The target was diadenosine hexaphosphate hydrolase.

Target sequence: MIVRRCAGGVVFYANKVLIVKNDRGEWTLPKGKINEDEFQHESAVLRVKEEAGVDATVIETAGDTMYEFFSRSRQKEICNAVMWYIMETETTEYILNDDLIDGGFYKVKEALDMLTHSKEKSLVDISYKKYKDLKKQIVEGNATV

Starting antibody Fv, numbered sequentially along each chain: VH: QVQLQESGPGLVKPSETLSLTCTVSGFSVSGADWHWVRQAPGKGLEWLGVIISFGRTYYNTPFTSRLTISVDTSKNQFSLKLSSVTAADTAVYYCAREIGNYLLHWGQGTLVTVSS VL: EIVLTQSPDFQSVTPKEKVTITCRASQSVSKKLHWYQQKPDQSPKLLIKHASTLQSGIPSRFSGSGSGTDFTLTINSLEAEDAATYYCQQSKNYTRTFGQGTKLEIK

All structures and effects on binding described here were computed by a predictive model, not measured in a laboratory.

## Design 1: VH 54 and 100

With serine in place of VH Phe54 and alanine in place of VH Gly100, the antibody was predicted to bind more weakly than the starting design. Neither antibody could be placed on the target with confidence, so no particular contact explained the loss.

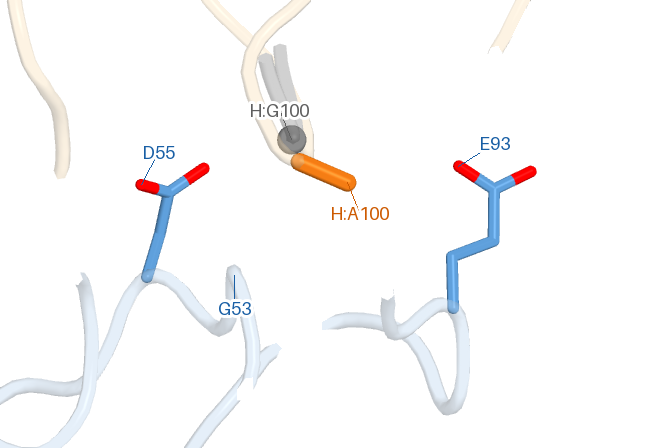
Alanine in place of VH Gly100, with the old side chain in gray, the new one in orange, and target Gly53, Asp55 and Glu93 in blue. Dashes in these pictures mark polar contacts in a single prediction; some don't hold up in repeat predictions, and the text doesn't count them.

## Design 2: VH 53

Isoleucine in place of VH Ser53 gave weaker predicted binding than the start. The swap exchanged a small polar side chain in CDR-H2 for a branched hydrophobic one, but the pose remained too uncertain to show what either touched.

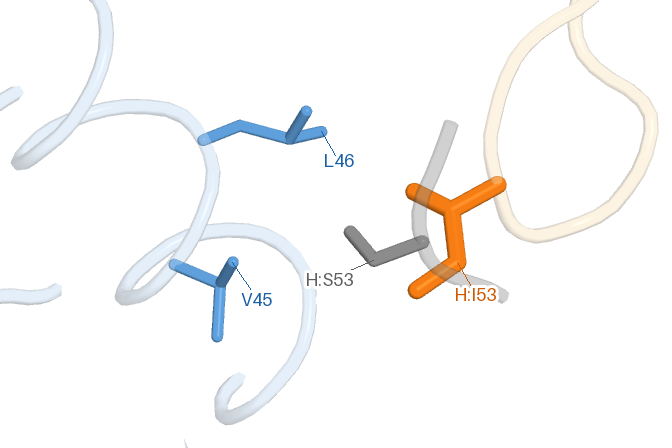
Isoleucine in place of VH Ser53, with target Val45 and Leu46.

## Design 3: VH 27 and 98

This design had tyrosine in place of VH Phe27 and tyrosine in place of VH Glu98, and it was predicted to bind more weakly than the start. CDR-H1 gained a hydroxyl group and CDR-H3 lost a negative charge. No reliable pose indicated which mattered.

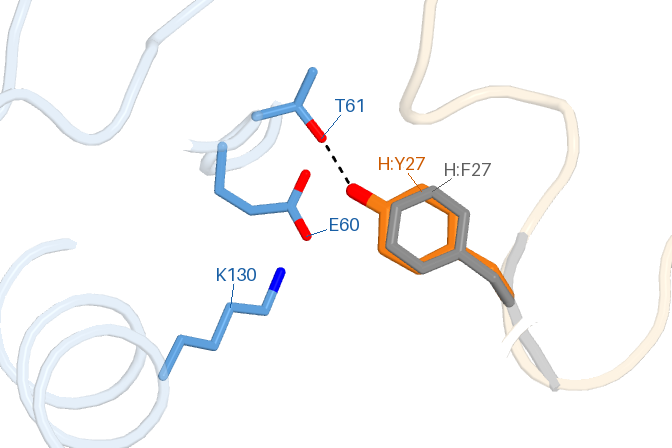
Tyrosine in place of VH Phe27, with the old binder laid onto the new pose beside target Glu60, Thr61 and Lys130.

## Design 4: VH 54

Lysine in place of VH Phe54 weakened predicted binding relative to the start. The pose was again unresolved. Together with design 1, however, the result suggested that this CDR-H2 position preferred an aromatic ring to a polar or charged side chain.

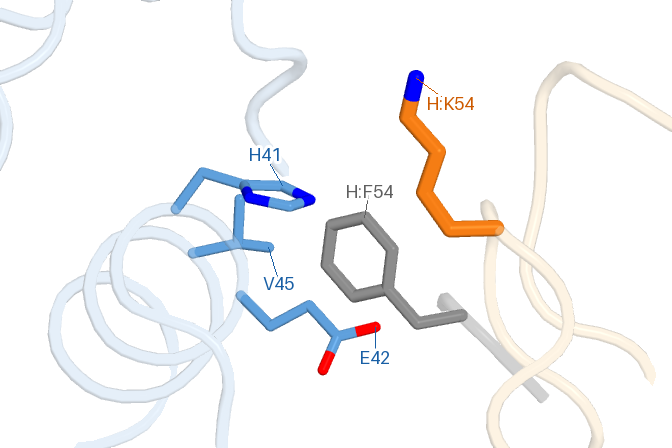
Lysine in place of VH Phe54, with target His41, Glu42 and Val45.

## Design 5: VL 32 and 92

With arginine in place of both VL Lys32 and VL Lys92, predicted binding was weaker than at the start. These swaps in CDR-L1 and CDR-L3 preserved positive charge while enlarging the group that carried it. The uncertain pose offered no explanation.

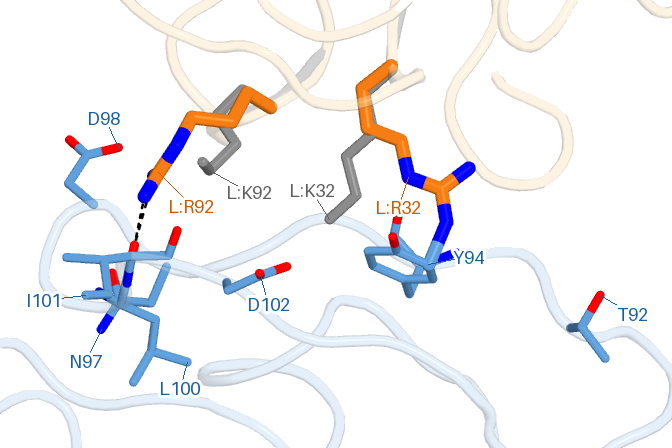
Arginine in place of VL Lys32 and Lys92, with the old binder laid onto the new pose near target residues including Tyr94, Asn97, Asp98 and Asp102.

## Design 6: VH 56 and 98, VL 94

Phenylalanine in place of VH Arg56, aspartate in place of VH Glu98 and phenylalanine in place of VL Tyr94 produced a design predicted to bind more weakly. It had lost a positive charge, some reach of an acidic side chain and a hydroxyl group, but had no dependable pose in which to judge them. The start remained the best design so far.

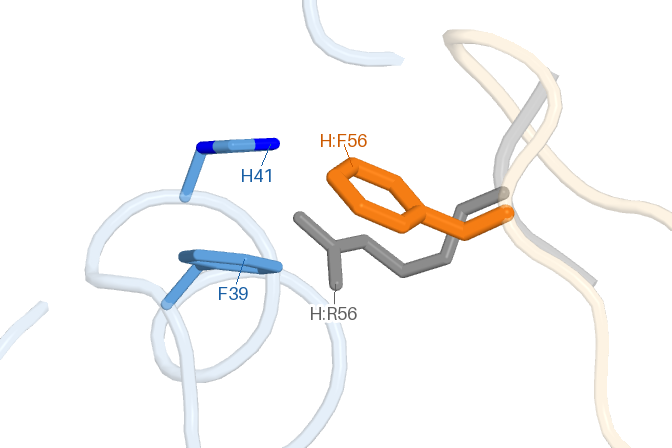
Phenylalanine in place of VH Arg56, with the old binder laid onto the new pose beside target Phe39 and His41.

## Design 7: VL 94

With tryptophan in place of VL Tyr94, the antibody was predicted to bind far more tightly than the start. The complex now had a well-defined pose, in which this CDR-L3 tryptophan lay against target Leu46, Lys49 and Glu50 and formed a hydrogen bond to Glu50. Its broad ring system probably suited this helical surface, where a leucine and the hydrocarbon stems of charged residues offered nonpolar area beside a hydrogen-bond acceptor. The swap was carried forward.

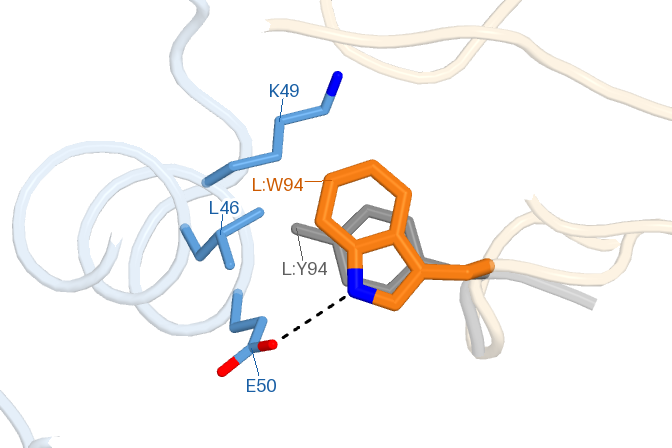
Tryptophan in place of VL Tyr94, with target Leu46, Lys49 and Glu50.

## Design 8: VH 33 and 98, VL 30

Tyrosine in place of VH Asp33, arginine in place of VH Glu98 and glutamate in place of VL Ser30 made predicted binding far weaker than in design 7, and the pose became uncertain.

Both VH acids had formed salt bridges with target Lys49, although both also lay near the like charge of target Asp55. Losing those bridges plausibly outweighed any relief from repulsion. VL Ser30 had grazed target Leu96 and Asp98, so glutamate there may have brought two acids together. The three effects could not be separated, and none of the swaps was kept.

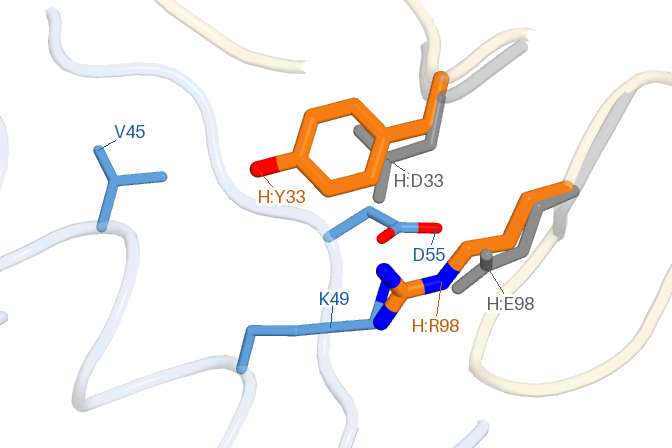
Tyrosine in place of VH Asp33 and arginine in place of VH Glu98, laid onto the earlier pose with target Val45, Lys49 and Asp55.

## Design 9: VH 31 and 99, VL 32

The next design combined arginine in place of VH Gly31, leucine in place of VH Ile99 and arginine in place of VL Lys32, and it was predicted to bind more tightly than design 7.

VH Arg31 in CDR-H1 formed a salt bridge with target Glu90, whereas glycine had made no consistent contact. VL Arg32 retained the lysine's packing against target Ile95 and added hydrogen bonds to the backbone of target Glu50 and Ile95, as its several donor groups allowed. VH Leu99 only brushed target Asp55, while the isoleucine had brushed Glu93 too. Elsewhere, VH Phe54 exchanged contact with target His41 for Leu46.

The arginines seemed the likeliest contributors, although neither was isolated and VL Arg32 had also appeared in the weaker design 5. All three swaps were retained.

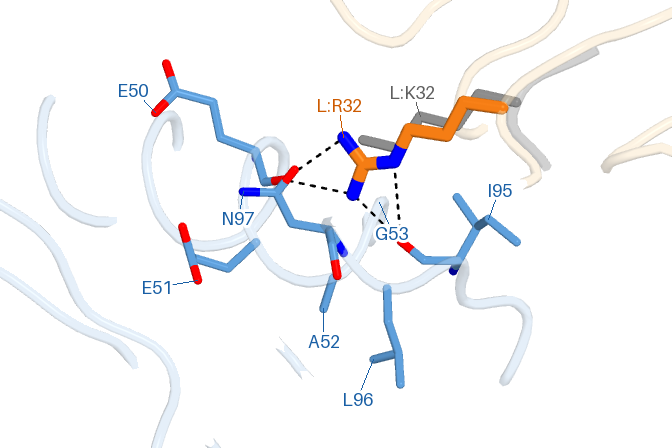
Arginine in place of VL Lys32, with target residues including Glu50, Gly53, Ile95 and Leu96.

## Design 10: VH 53 and 102, VL 94

With isoleucine in place of VH Ser53, arginine in place of VH Tyr102 and tyrosine in place of VL Trp94, predicted binding was far weaker than in design 9.

VH Tyr102 had both rested against target Glu93 and hydrogen-bonded to it, and arginine replaced these contacts with a salt bridge. VL Tyr94 kept the hydrogen bond to target Glu50 but lost the tryptophan's packing on the helix. VH Ile53 reached target Val45, whereas serine had had no stable partner, and VH Phe54 shifted from target Leu46 back to His41. Lost aromatic packing at one or both swapped rings may have cost more than the new contacts supplied. Design 9 remained the best design so far.

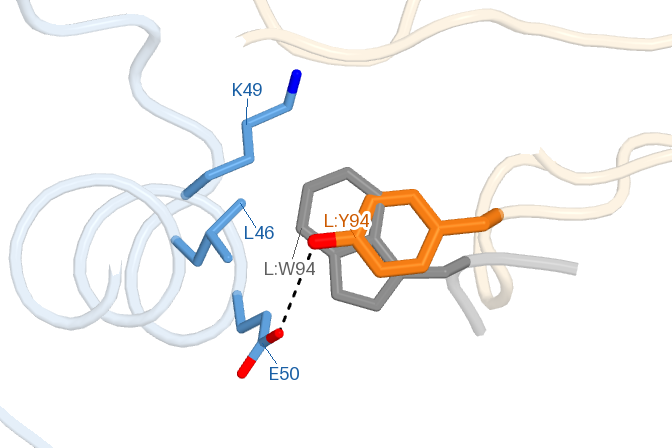
Tyrosine in place of VL Trp94, with target Leu46, Lys49 and Glu50.

## Design 11: VH 100, VL 30

A design carrying alanine in place of VH Gly100 and aspartate in place of VL Ser30 was predicted to bind far more weakly than design 9, and it could not be positioned reliably.

The backbone of VH Gly100 had hydrogen-bonded to target Asp55, a close approach that an added methyl group might obstruct or distort. Aspartate at VL 30 would have placed an acid near target Asp98. Either explanation was plausible, since the same alanine had featured in design 1 and an acid at VL 30 in design 8. Both swaps were dropped.

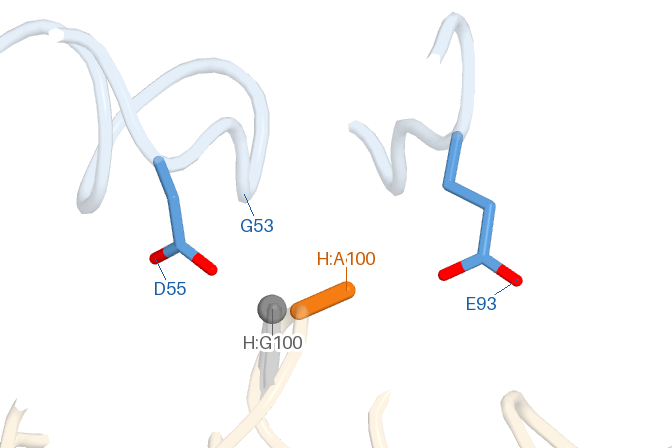
Alanine in place of VH Gly100, laid onto the earlier pose with target Gly53, Asp55 and Glu93.

## Design 12: VH 99, VL 50

Isoleucine in place of VH Leu99 and tyrosine in place of VL His50 gave stronger predicted binding than design 9.

The CDR-L2 histidine had packed only against target Ile95. Tyrosine maintained that contact and extended to target Glu93, both lying against it and forming a hydrogen bond. The restored VH Ile99 skimmed target Asp55 just as leucine had, so the longer, hydroxyl-tipped tyrosine was the more probable source of the gain. Meanwhile, VH Asn101 lost a hydrogen bond to the backbone of target Gly53, and VL Lys31 lost its packing against target Ile95. This became the best design so far.

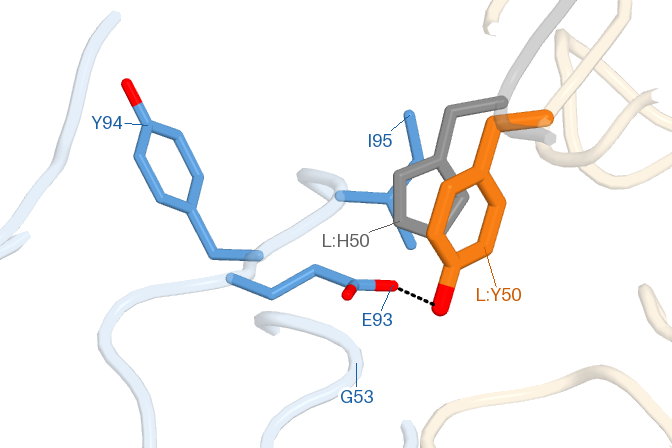
Tyrosine in place of VL His50, with target Gly53, Glu93, Tyr94 and Ile95.

## Design 13: VH 58, VL 94

With methionine in place of VH Tyr58 and lysine in place of VL Trp94, the antibody was predicted to bind far more weakly than design 12.

Neither new side chain engaged the target consistently. VH Tyr58 had made only glancing contact with target Leu46, so the larger loss was probably the tryptophan's packing on the helix and its hydrogen bond to target Glu50. A flexible lysine offered no flat surface and may have been repelled by target Lys49. Design 12 was retained.

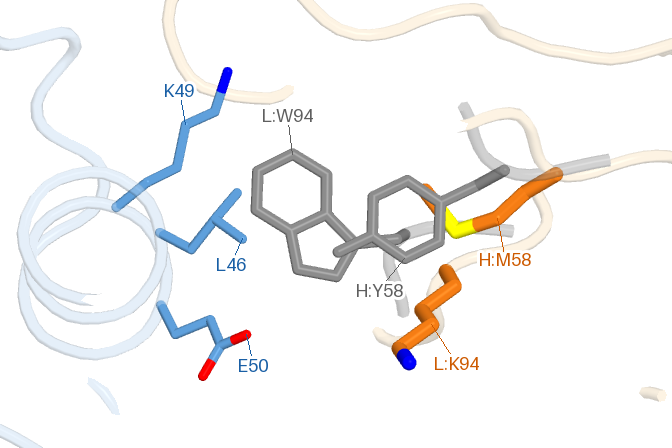
Lysine in place of VL Trp94 and methionine in place of VH Tyr58, with target Leu46, Lys49 and Glu50.

## Design 14: VH 53, VL 94

Isoleucine in place of VH Ser53 and tyrosine in place of VL Trp94 yielded a design predicted to bind more tightly than design 12.

VH Ile53 lightly touched target Leu46, which serine had not, while VL Tyr94 preserved the hydrogen bond to target Glu50 without the tryptophan's packing. These local changes hardly explained the gain, which may have come from adjustments elsewhere. The framework residue VL Lys49 settled against target Glu93, and VH Glu98 no longer sat close to target Asp55. VL Arg32 traded its hydrogen bond to the backbone of target Glu50 for one to that of Leu96, and VH Arg56 lost one to the backbone of target Asp37.

Both swaps were carried forward. They had also been part of design 10, whose weakness therefore probably reflected VH Arg102 or the different background at VH 99 and VL 50.

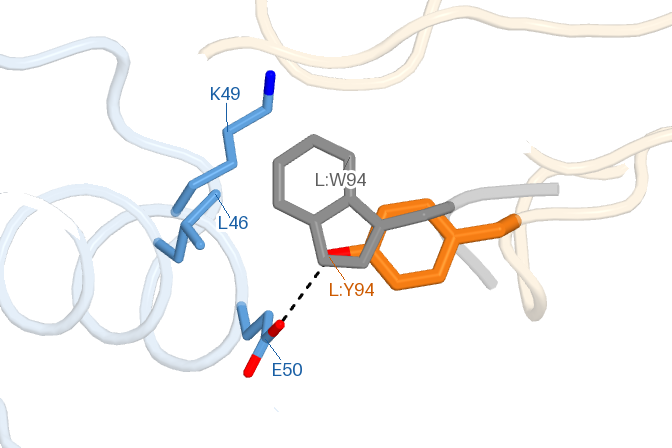
Tyrosine in place of VL Trp94, beside target Leu46, Lys49 and Glu50.

## Design 15: VH 98 and 102

With valine in place of VH Glu98 and alanine in place of VH Tyr102, predicted binding was far weaker than in design 14, and the pose was no longer trustworthy. Valine could not reproduce the salt bridge to target Lys49, and alanine lacked the ring and hydroxyl that had engaged target Glu93. CDR-H3 had probably lost two anchors, although their separate contributions were unknown. Neither swap was kept.

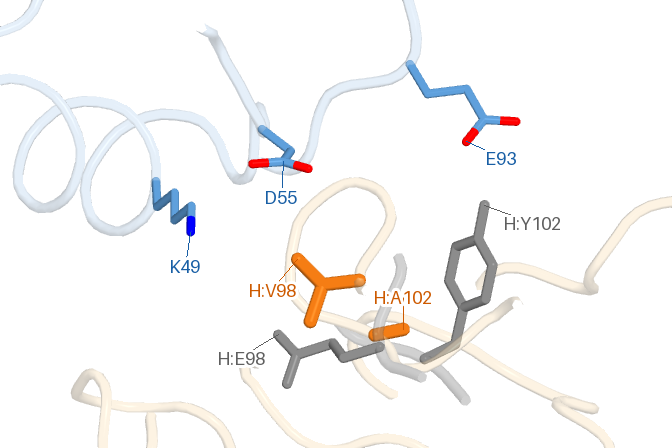
Valine in place of VH Glu98 and alanine in place of VH Tyr102, with target Lys49, Asp55 and Glu93.

## What the predictions favored

Design 14 was the best overall, with a confidently modelled interface and far stronger predicted binding than the start. It differed from the start by VH Arg31, VH Ile53, VL Arg32 and VL Tyr50.

Final sequence: VH: QVQLQESGPGLVKPSETLSLTCTVSGFSVSRADWHWVRQAPGKGLEWLGVIIIFGRTYYNTPFTSRLTISVDTSKNQFSLKLSSVTAADTAVYYCAREIGNYLLHWGQGTLVTVSS VL: EIVLTQSPDFQSVTPKEKVTITCRASQSVSKRLHWYQQKPDQSPKLLIKYASTLQSGIPSRFSGSGSGTDFTLTINSLEAEDAATYYCQQSKNYTRTFGQGTKLEIK

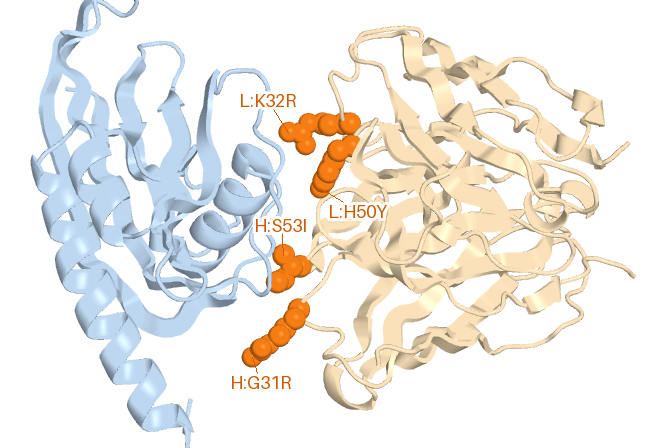
The final complex, with the target in pale blue, the binder in pale orange and the side chains that differ from the start as orange spheres.

Along the target helix, the predictions favored acids at VH 33 and 98 to pair with target Lys49, and phenylalanine at VH 54 to cover target Glu42, Val45 and Leu46. VL 94 called for an aromatic hydrogen-bond donor facing target Glu50: tryptophan did far better in the starting background, but tyrosine served in the final one, alongside VH Ile53. Glycine at VH 100 supplied backbone hydrogen bonds to target Lys49 and Asp55.

On the target loop, the favored arrangement surrounded Glu93 with VH Tyr102, VL Tyr50 and VL Lys49. VL Tyr50 and Arg32 covered target Ile95, the arginine also bonded to the loop's backbone, and VL Lys92 paired with target Asp98.

The predictions disfavored lysine at VH 54 and, on the evidence of combined swaps, lysine at VL 94, acids at VL 30, alanine at VH 100, and replacement of VH Asp33, Glu98 or Tyr102. Although the site was acidic, positive charge did not substitute for an aromatic contact in any design that tried it.